# Refining a nanobody against 3-hydroxyacyl-ACP dehydratase

The target is 3-hydroxyacyl-ACP dehydratase from Betaproteobacteria, an enzyme of fatty acid synthesis. The binding site combines a helical surface of hydrophobic and acidic side chains with a neighboring strand and loops.

Target sequence: MEVESALEFAADHPAFEGHFPGAPIVPGVLLLDAALHALEQSGHVVTEVASAKFLRPVGPGESLSLACQLERTGRARFVMSRGPENVASGQLVLGANA

Starting nanobody (VHH) sequence: QVQLQESGGGLVQAGGSLRLSCAASGRTLRIRTMGWFRQAPGTEREFVAAILTLIGDTYYADSVKGRFTISIDKAKNTVYLQMNSLKPEDTAVYYCAAARRLTDGGAYDYWGQGTQVTVSS

Predicted starting complex, target first:
């Protein structure tokens, strides 16, 4: 079973305007947030990030595809791509209740 | 609804240590960021530290790097701030905050009541 989404982060996205004194959230966590959100919108609850790899930087306005594959072990694997290039991937642990 | 309750504040001499705790209760399953802020009289509330609850990444204000450590016990829904090498300028009310999305400190959804930390020379 798969969950697929198209993703884009506008140039004025709050993550690019964030105010940490000296330490804004990096683009990798924004990609992770998008994967968590997509699974939650599909009725799943994520309770743990088992792994995450951020392979390429992603800037504003770039079109990305997210594919999530549900596994029998109560996990989901996600891959984000920009055209043929993977930009992020990982595994998530799903909870019993949404 | 998420409720946050800070504890562990008090009076300590300069150079000493304190550990603050923040227990979260209510609908905590979707909390993605927890953090600490502080406010001294006559100043704006300032960011101290944050932790991303699912991956454990941490962020610190420059003024506390190397002295403060944020950590989380997910089983207890509790975040901690270990404060070492305390200075009089660390004196403030410390607030726990929580967000439902990943954030660096600007958009927190829930706030605690605050706990006073006083560092005497």
């Amino acid at each position: 079973m798969e969950v697929e989404s198209a993703l884009e982060f506008a140039a004025d996205h709050p993550a690019f305007e964030g105010h940490f004194p000296g330490a804004p959230i990096v683009p990798g966590v924004l990609l992770l947030d998008a994967a968590l959100h997509a699974l939650e919108q599909s009725g799943h609850v994520v309770t743990e990030v088992a792994s995450a790899k951020f392979l390429r930087p992603v800037g504003p306005g770039e079109s990305l595809s997210l594919a999530c594959q549900l596994e029998r072990t109560g996990r989901a694997r996600f891959v984000m791509s920009r055209g043929p290039e993977n930009v992020a991937s990982g595994q998530l642990v799903l909870g019993a209740n949404a | 609804q998420v409720q946050l309750q800070e504890s562990g504040g008090g009076l300590v001499q300069a150079g000493g240590s304190l550990r603050l705790s923040c227990a979260a209760s209510g609908r905590t399953l979707r909390i993605r960021t927890m953090g600490w802020f502080r406010q001294a009289p006559g100043t704006e509330r300032e960011f101290v530290a944050a932790i991303l609850t699912l991956i454990g990444d941490t962020y610190y204000a420059d003024s506390v790097k190397g002295r403060f450590t944020i950590s989380i016990d997910k089983a207890k829904n509790t975040v901690y701030l270990q404060m070492n090498s305390l200075k009089p300028e660390d004196t403030a009310v410390y607030y726990c905050a929580a967000a439902r999305r990943l954030t660096d400190g600007g958009a927190y959804d829930y706030w605690g009541q605050g706990t006073q930390v006083t560092v005497s020379s």

All structures and binding effects described here are predicted by computation, not measured in a laboratory. Residues are numbered sequentially along each chain, without an antibody numbering scheme. Each candidate makes one or two substitutions in the parent, the best binder so far.

## CDR2 and CDR3 at the helix and adjoining loop

The first candidate is R101->K + D104->R, both in CDR3. Binder R101 forms a salt bridge with target D33 and rests against target H37, while binder D104 only grazes target H19 and F20. Versus the parent, this variant is predicted to be the weaker binder, and it is dropped. It cannot be placed reliably on the target, so no new contacts explain the loss. Lysine may replace arginine poorly, or the charge reversal at 104 may be disruptive.

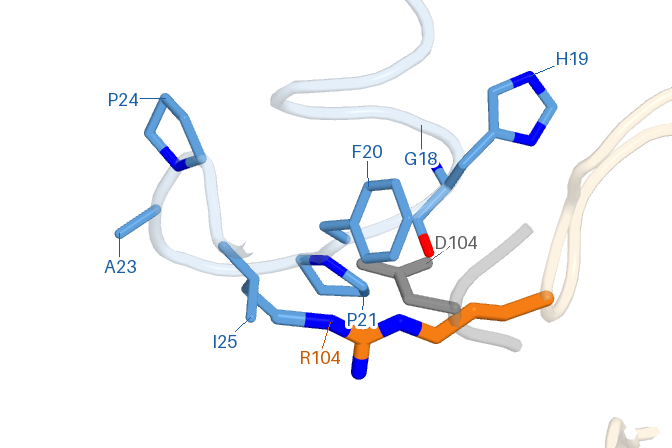
Binder D104->R near target H19, F20 and P21, with the old side chain in gray, the new one in orange and target residues in blue. Dashes in these pictures mark polar contacts in a single prediction; the description keeps to bonds found in a majority of the models.

Next comes L52->H + L102->F. Both binder leucines lie against target V29, and L102 also meets target D33. If this pair is engineered into the binder, the target is expected to find it a tighter partner, so it becomes the parent. The new residues keep those contacts, and F102 adds a backbone hydrogen bond to target D33. The pose also shifts: binder L54 gains target V46 and T47, and binder I55 trades target V49 for V29. This reseating may underlie the gain, though the pair alone cannot show which substitution matters.

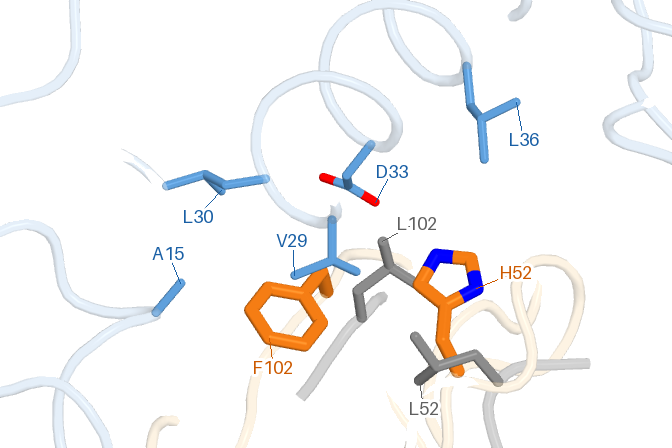
Binder L52->H + L102->F with target A15, V29, L30, D33 and L36.

D104->N removes the charge from a binder residue that only brushes target H19. Compared with the parent, it produces about equivalent predicted binding and is not kept. N104 finds no lasting contact, although binder R30 gains a hydrogen bond to the backbone of target H44. The negative charge at 104 seems to matter little.

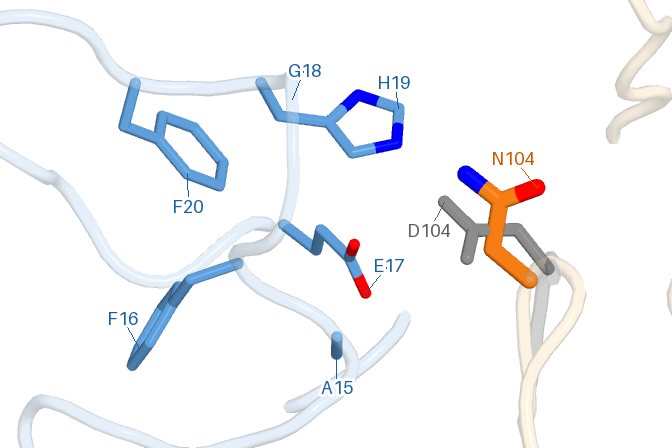
Binder D104->N beside the target stretch from A15 to F20.

## CDR1 and the flank of CDR3

R32->F + G106->F places aromatic rings in CDR1 and CDR3. Binder R32 makes a salt bridge with target E40 and a hydrogen bond to the backbone of target V46, whereas binder G106 has no stable contact. In the prediction, the pair appears to compromise binding severely, and the parent stays. No dependable bound arrangement emerges. Phenylalanine cannot supply either polar interaction of the arginine, which is a plausible cause, but replacing a flexible glycine could also distort CDR3.

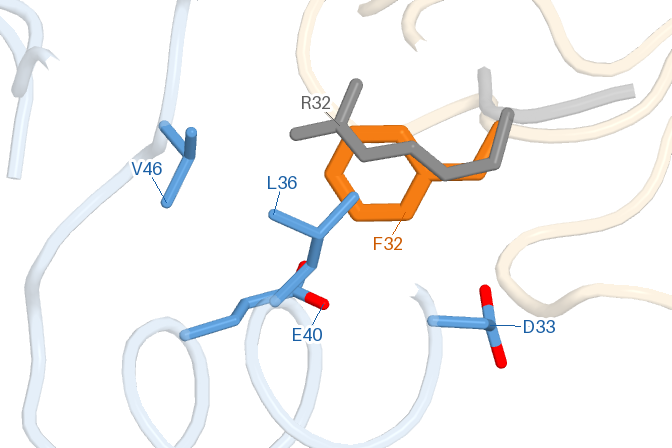
Binder R32->F with target D33, L36, E40 and V46.

L29->R puts a charge where the binder's leucine leans on target V45. The computed consequence is roughly preserved binding, so the parent is retained. R29 only skims target V45 and N97. Since the hydrophobic contact fades at no clear cost, it probably contributes little.

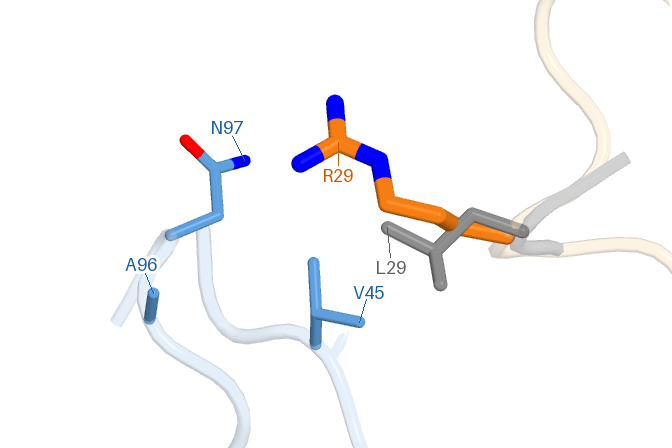
Binder L29->R near target V45, A96 and N97.

D104->P replaces the binder aspartate that lightly touches target H19. The modeled complex suggests that this substitution tightens binding, and it is carried forward. P104 nestles against target P14 and A15. Elsewhere, binder H52 gains packing and a hydrogen bond with target D33, and binder L54 reaches target E48, while binder R101 loses its packing against target D33. Asparagine removed the charge without benefit, so the gain probably comes from proline itself, whose ring offers a compact nonpolar surface and restricts the loop's backbone.

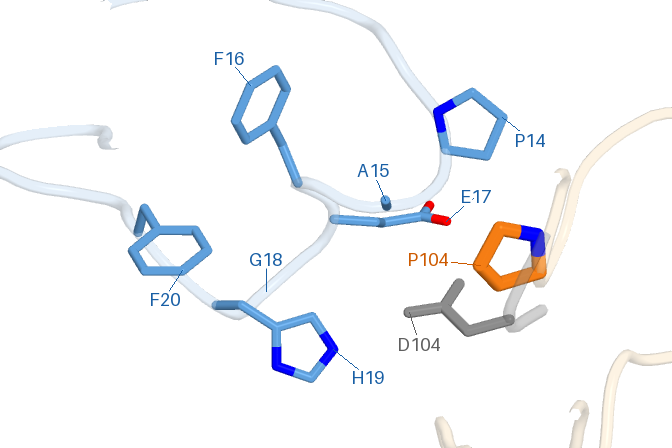
Binder D104->P beside the target stretch from P14 to F20.

## CDR2 between helix and strand

L54->S puts a small polar side chain in place of a binder leucine that contacts target L36, V46, T47 and E48. Versus the parent, the variant is predicted to be a far weaker binder and is discarded. Its position on the target is too uncertain to assign contacts. Serine likely lacks the nonpolar bulk needed to fill the space between helix and strand.

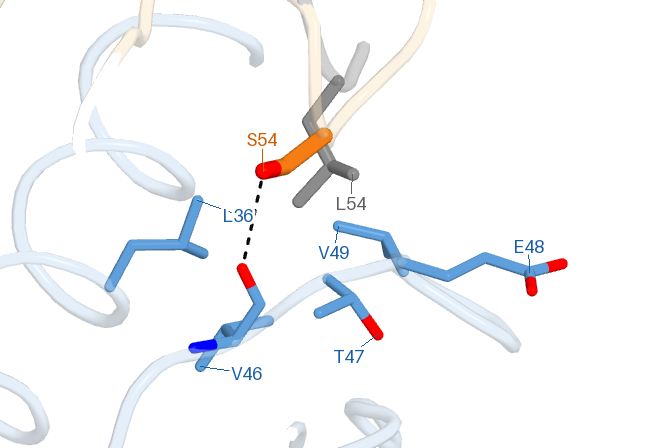
Binder L54->S with target L36, V46, T47, E48 and V49.

I55->W + Y59->I alters two other CDR2 positions. Binder I55 sits against target V29 and L32, and binder Y59 against target A15 and H19. With both substitutions, the target is expected to find the binder an essentially unchanged partner, and neither is kept. W55 retains the old contacts and extends to target V49, A52 and F54, while I59 keeps only target H19. Meanwhile, binder H52 loses its hold on target D33, and binder L54 loses target E48. The gains and losses may cancel, which is why a larger side chain should be judged together with its neighbors.

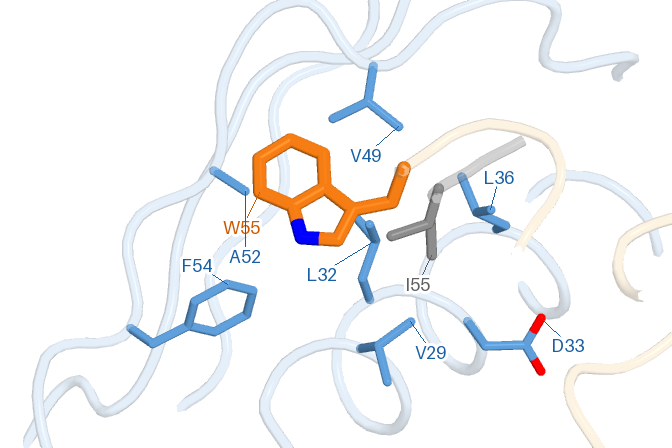
Binder I55->W with target residues including V29, L32, V49, A52 and F54.

## The helix's acidic face and hydrophobic border

L29->Q + R32->H changes CDR1. Binder L29 contacts target V45, while binder R32 lies along target L36, pairs with target E40 and hydrogen bonds to the backbone of target V46. Compared with the parent, the pair produces tighter predicted binding and becomes the new parent. Q29 makes only glancing contact with target E40 and V45. H32 hydrogen bonds to both target D33 and E40, and fits against them and target L36. A compact polar ring that links two carboxylates may suit this spot better than a long arginine paired with one, although both substitutions could contribute here.

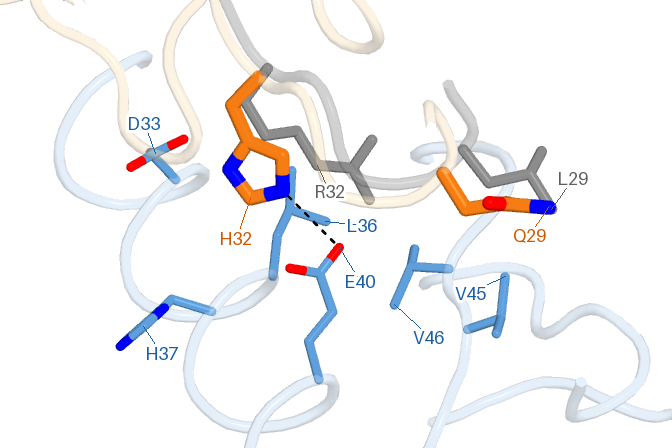
Binder L29->Q + R32->H with target D33, L36, H37, E40, V45 and V46.

L54->I + I55->V reshapes two aliphatic side chains. In this parent, binder L54 contacts target L36, V46 and T47, and binder I55 contacts target V29 and L32. By the calculation, the pair appears to boost binding, and both are carried forward. I54 now meets target L36 and E48, while V55 keeps its predecessor's partners. The contacts do not explain the gain, though a closer match of shape is possible, and neither substitution can be credited alone.

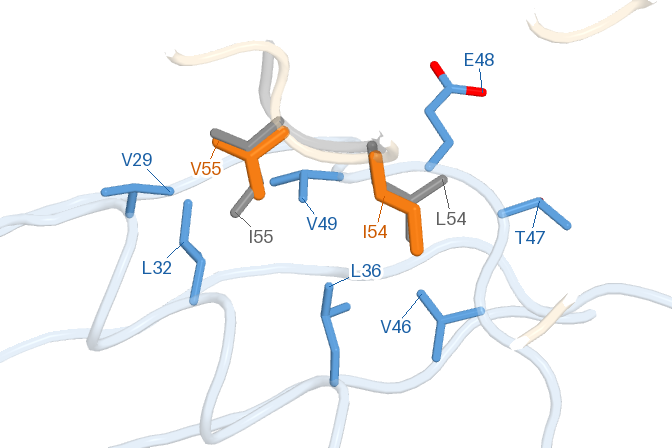
Binder L54->I + I55->V with target V29, L32, L36 and V46 through V49.

H52->Y + P104->V revisits two positions. Binder H52 touches target V29 and D33 and hydrogen bonds to the latter, while binder P104 rests on target P14 and A15. The predicted consequence is weakened binding, so the parent stands. Y52 keeps only target V29, and V104 has no persistent contact. Binder H32 also lets go of target D33, and binder V55 of target V29. New contacts from binder I54 and V55 to target V49, and a hydrogen bond from binder R101 to target H37, apparently do not compensate. The cost may lie in the thinner network around target D33, the missing proline, or both.

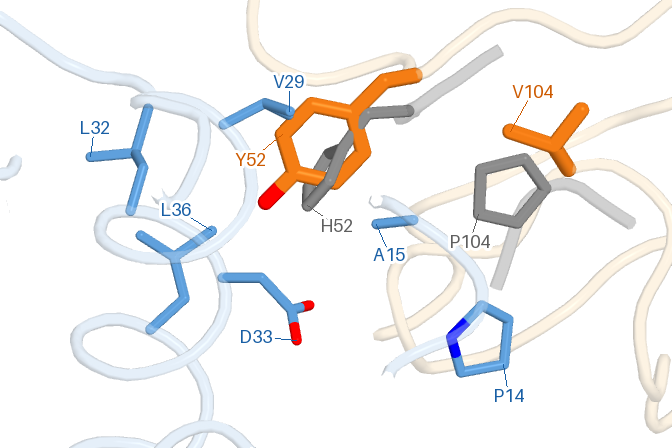
Binder H52->Y + P104->V with target P14, A15, V29, L32, D33 and L36.

Q29->L restores the starting residue where the binder's glutamine just brushes target E40 and V45. The modeled complex suggests no real change in binding, and Q29 stays. L29 now lies against target A98. Because H32 performs about as well beside the original leucine, the earlier CDR1 gain can be attributed mainly to R32->H.

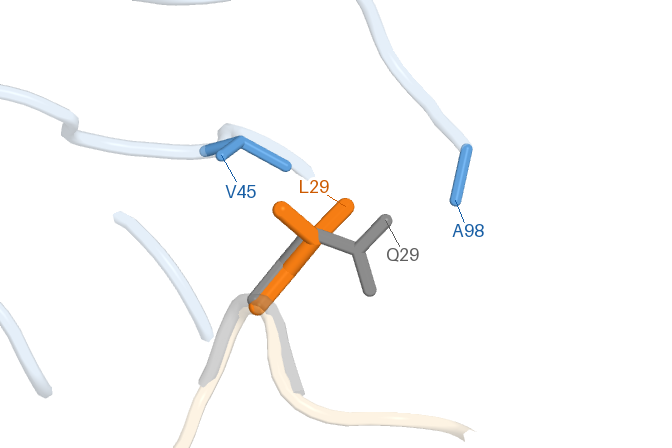
Binder Q29->L near target V45 and A98.

## CDR3 and its neighbors along the helix

D57->I + R101->H replaces two charged binder residues. D57 contacts target V29, and R101 has its salt bridge to target D33 and its contact with target H37. Versus the parent, this candidate is computed to be the weaker binder and is set aside. I57 still touches target V29 and H101 still touches target H37, but the salt bridge is gone. Histidine is shorter than arginine and mostly uncharged, which could explain the loss, though the effect of I57 cannot be separated.

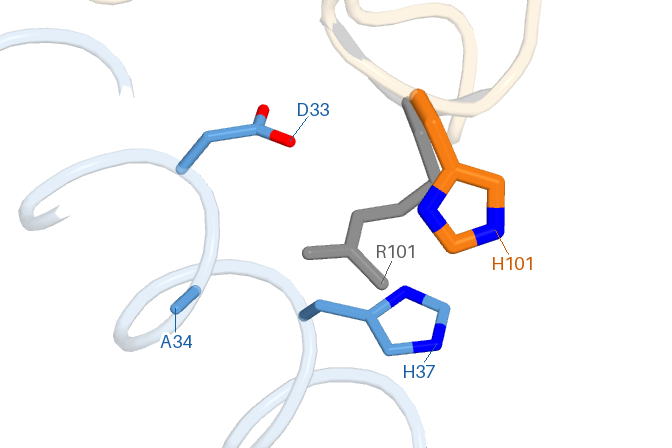
Binder R101->H with target D33, A34 and H37.

R30->S + F102->L shrinks two side chains. Binder R30 lies against target E40 and hydrogen bonds to its backbone. Binder F102 covers target A15, V29 and D33, with a backbone hydrogen bond to that aspartate. If both substitutions are made, the target is predicted to find the binder much the same partner, and the parent remains. S30 hardly reaches target E40, L102 keeps the phenylalanine's interactions and adds target L30, and binder H32 gains target H37. Either R30 contributes little or the leucine offsets its loss.

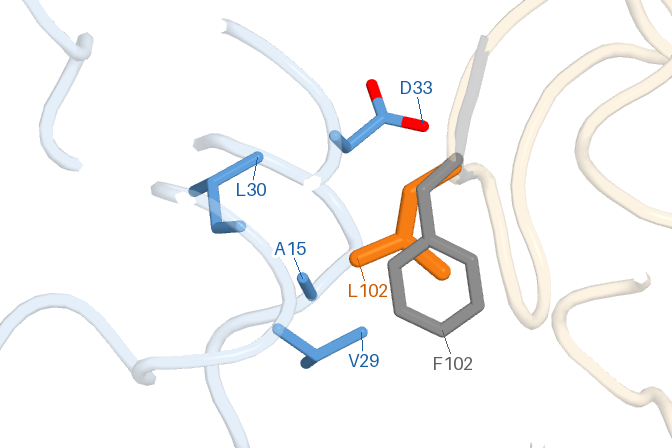
Binder F102->L with target A15, V29, L30 and D33.

F102->L alone replaces the same ring over target A15, V29 and D33 while leaving binder R30 in place. Compared with the parent, it produces about equivalent modeled binding and is not adopted. L102 again preserves the contacts and backbone hydrogen bond and adds target L30. Leucine brings no clear advantage, so binder R30 looks dispensable. The result also hints that L52->H drove the early paired gain, although the surrounding residues have changed since then.

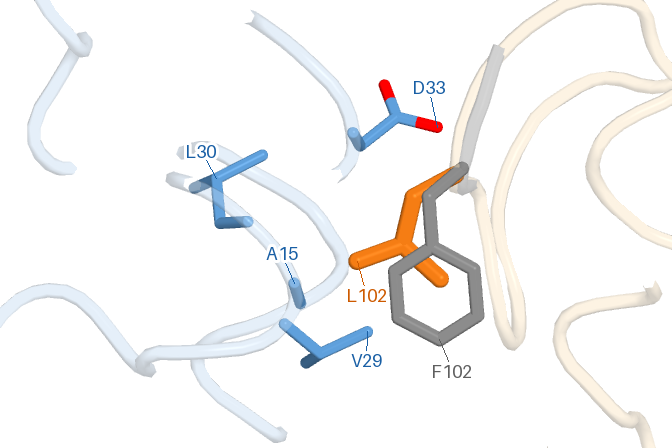
Binder F102->L, shown beside target A15, V29, L30 and D33.

G105->A adds a methyl group to a binder glycine in faint contact with target P14. In the prediction, it appears to be neutral, and the glycine is retained. A105 makes no consistent contact, so the methyl probably has nothing to engage.

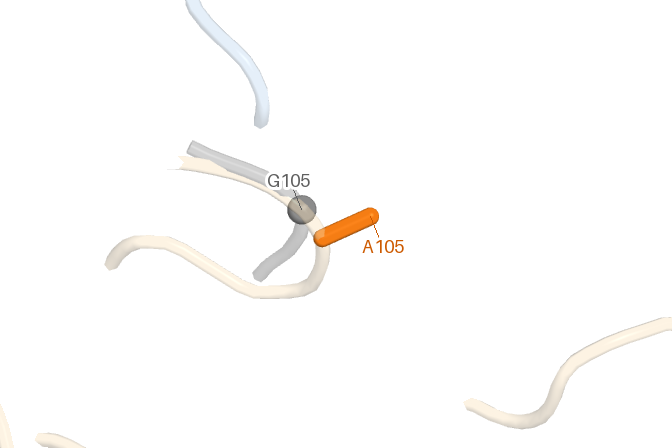
Binder G105->A, with no target residue close enough to be drawn.

## The whole interface

The best design is the parent established by L54->I + I55->V. Relative to the start, it carries L29->Q + R32->H + L52->H + L54->I + I55->V + L102->F + D104->P. It is predicted to bind far better than the starting nanobody, and its interface is modeled with confidence.

Final sequence: QVQLQESGGGLVQAGGSLRLSCAASGRTQRIHTMGWFRQAPGTEREFVAAIHTIVGDTYYADSVKGRFTISIDKAKNTVYLQMNSLKPEDTAVYYCAAARRFTPGGAYDYWGQGTQVTVSS

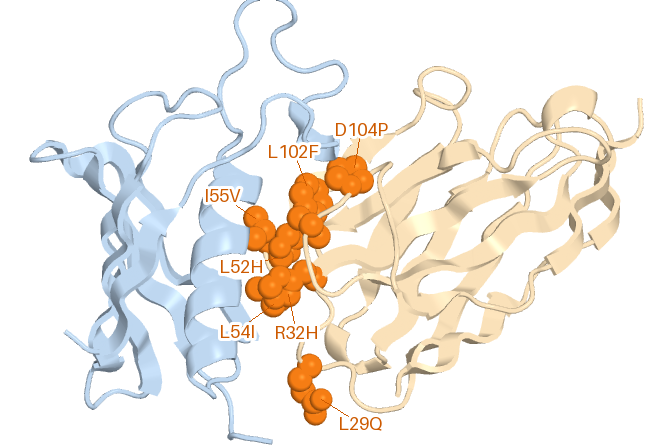
The whole final complex, with the target in pale blue, the binder in pale orange and side chains that differ from the start as orange spheres.

The predictions favor a binder that surrounds the target's acidic D33 and E40 with polar partners. Histidine at binder position 32 links both acids, histidine at 52 hydrogen bonds to target D33, and arginine at 101 supplies a salt bridge to the same residue.

Around this center, they favor nonpolar side chains of moderate size. Isoleucine at binder position 54 and valine at 55 together cover target V29, L32 and L36. Either phenylalanine or leucine serves at 102, and proline at 104 fits against target P14 and A15. Binder positions 29, 30 and 105 tolerate the alternatives tried, and tryptophan at 55, paired with isoleucine at 59, offers no net predicted benefit.

The clearest thing to avoid is a small polar residue at binder position 54. The predictions also disfavor phenylalanines at 32 and 106, tyrosine at 52 with valine at 104, and both pairs that replace R101, although these paired substitutions leave the individual cause uncertain.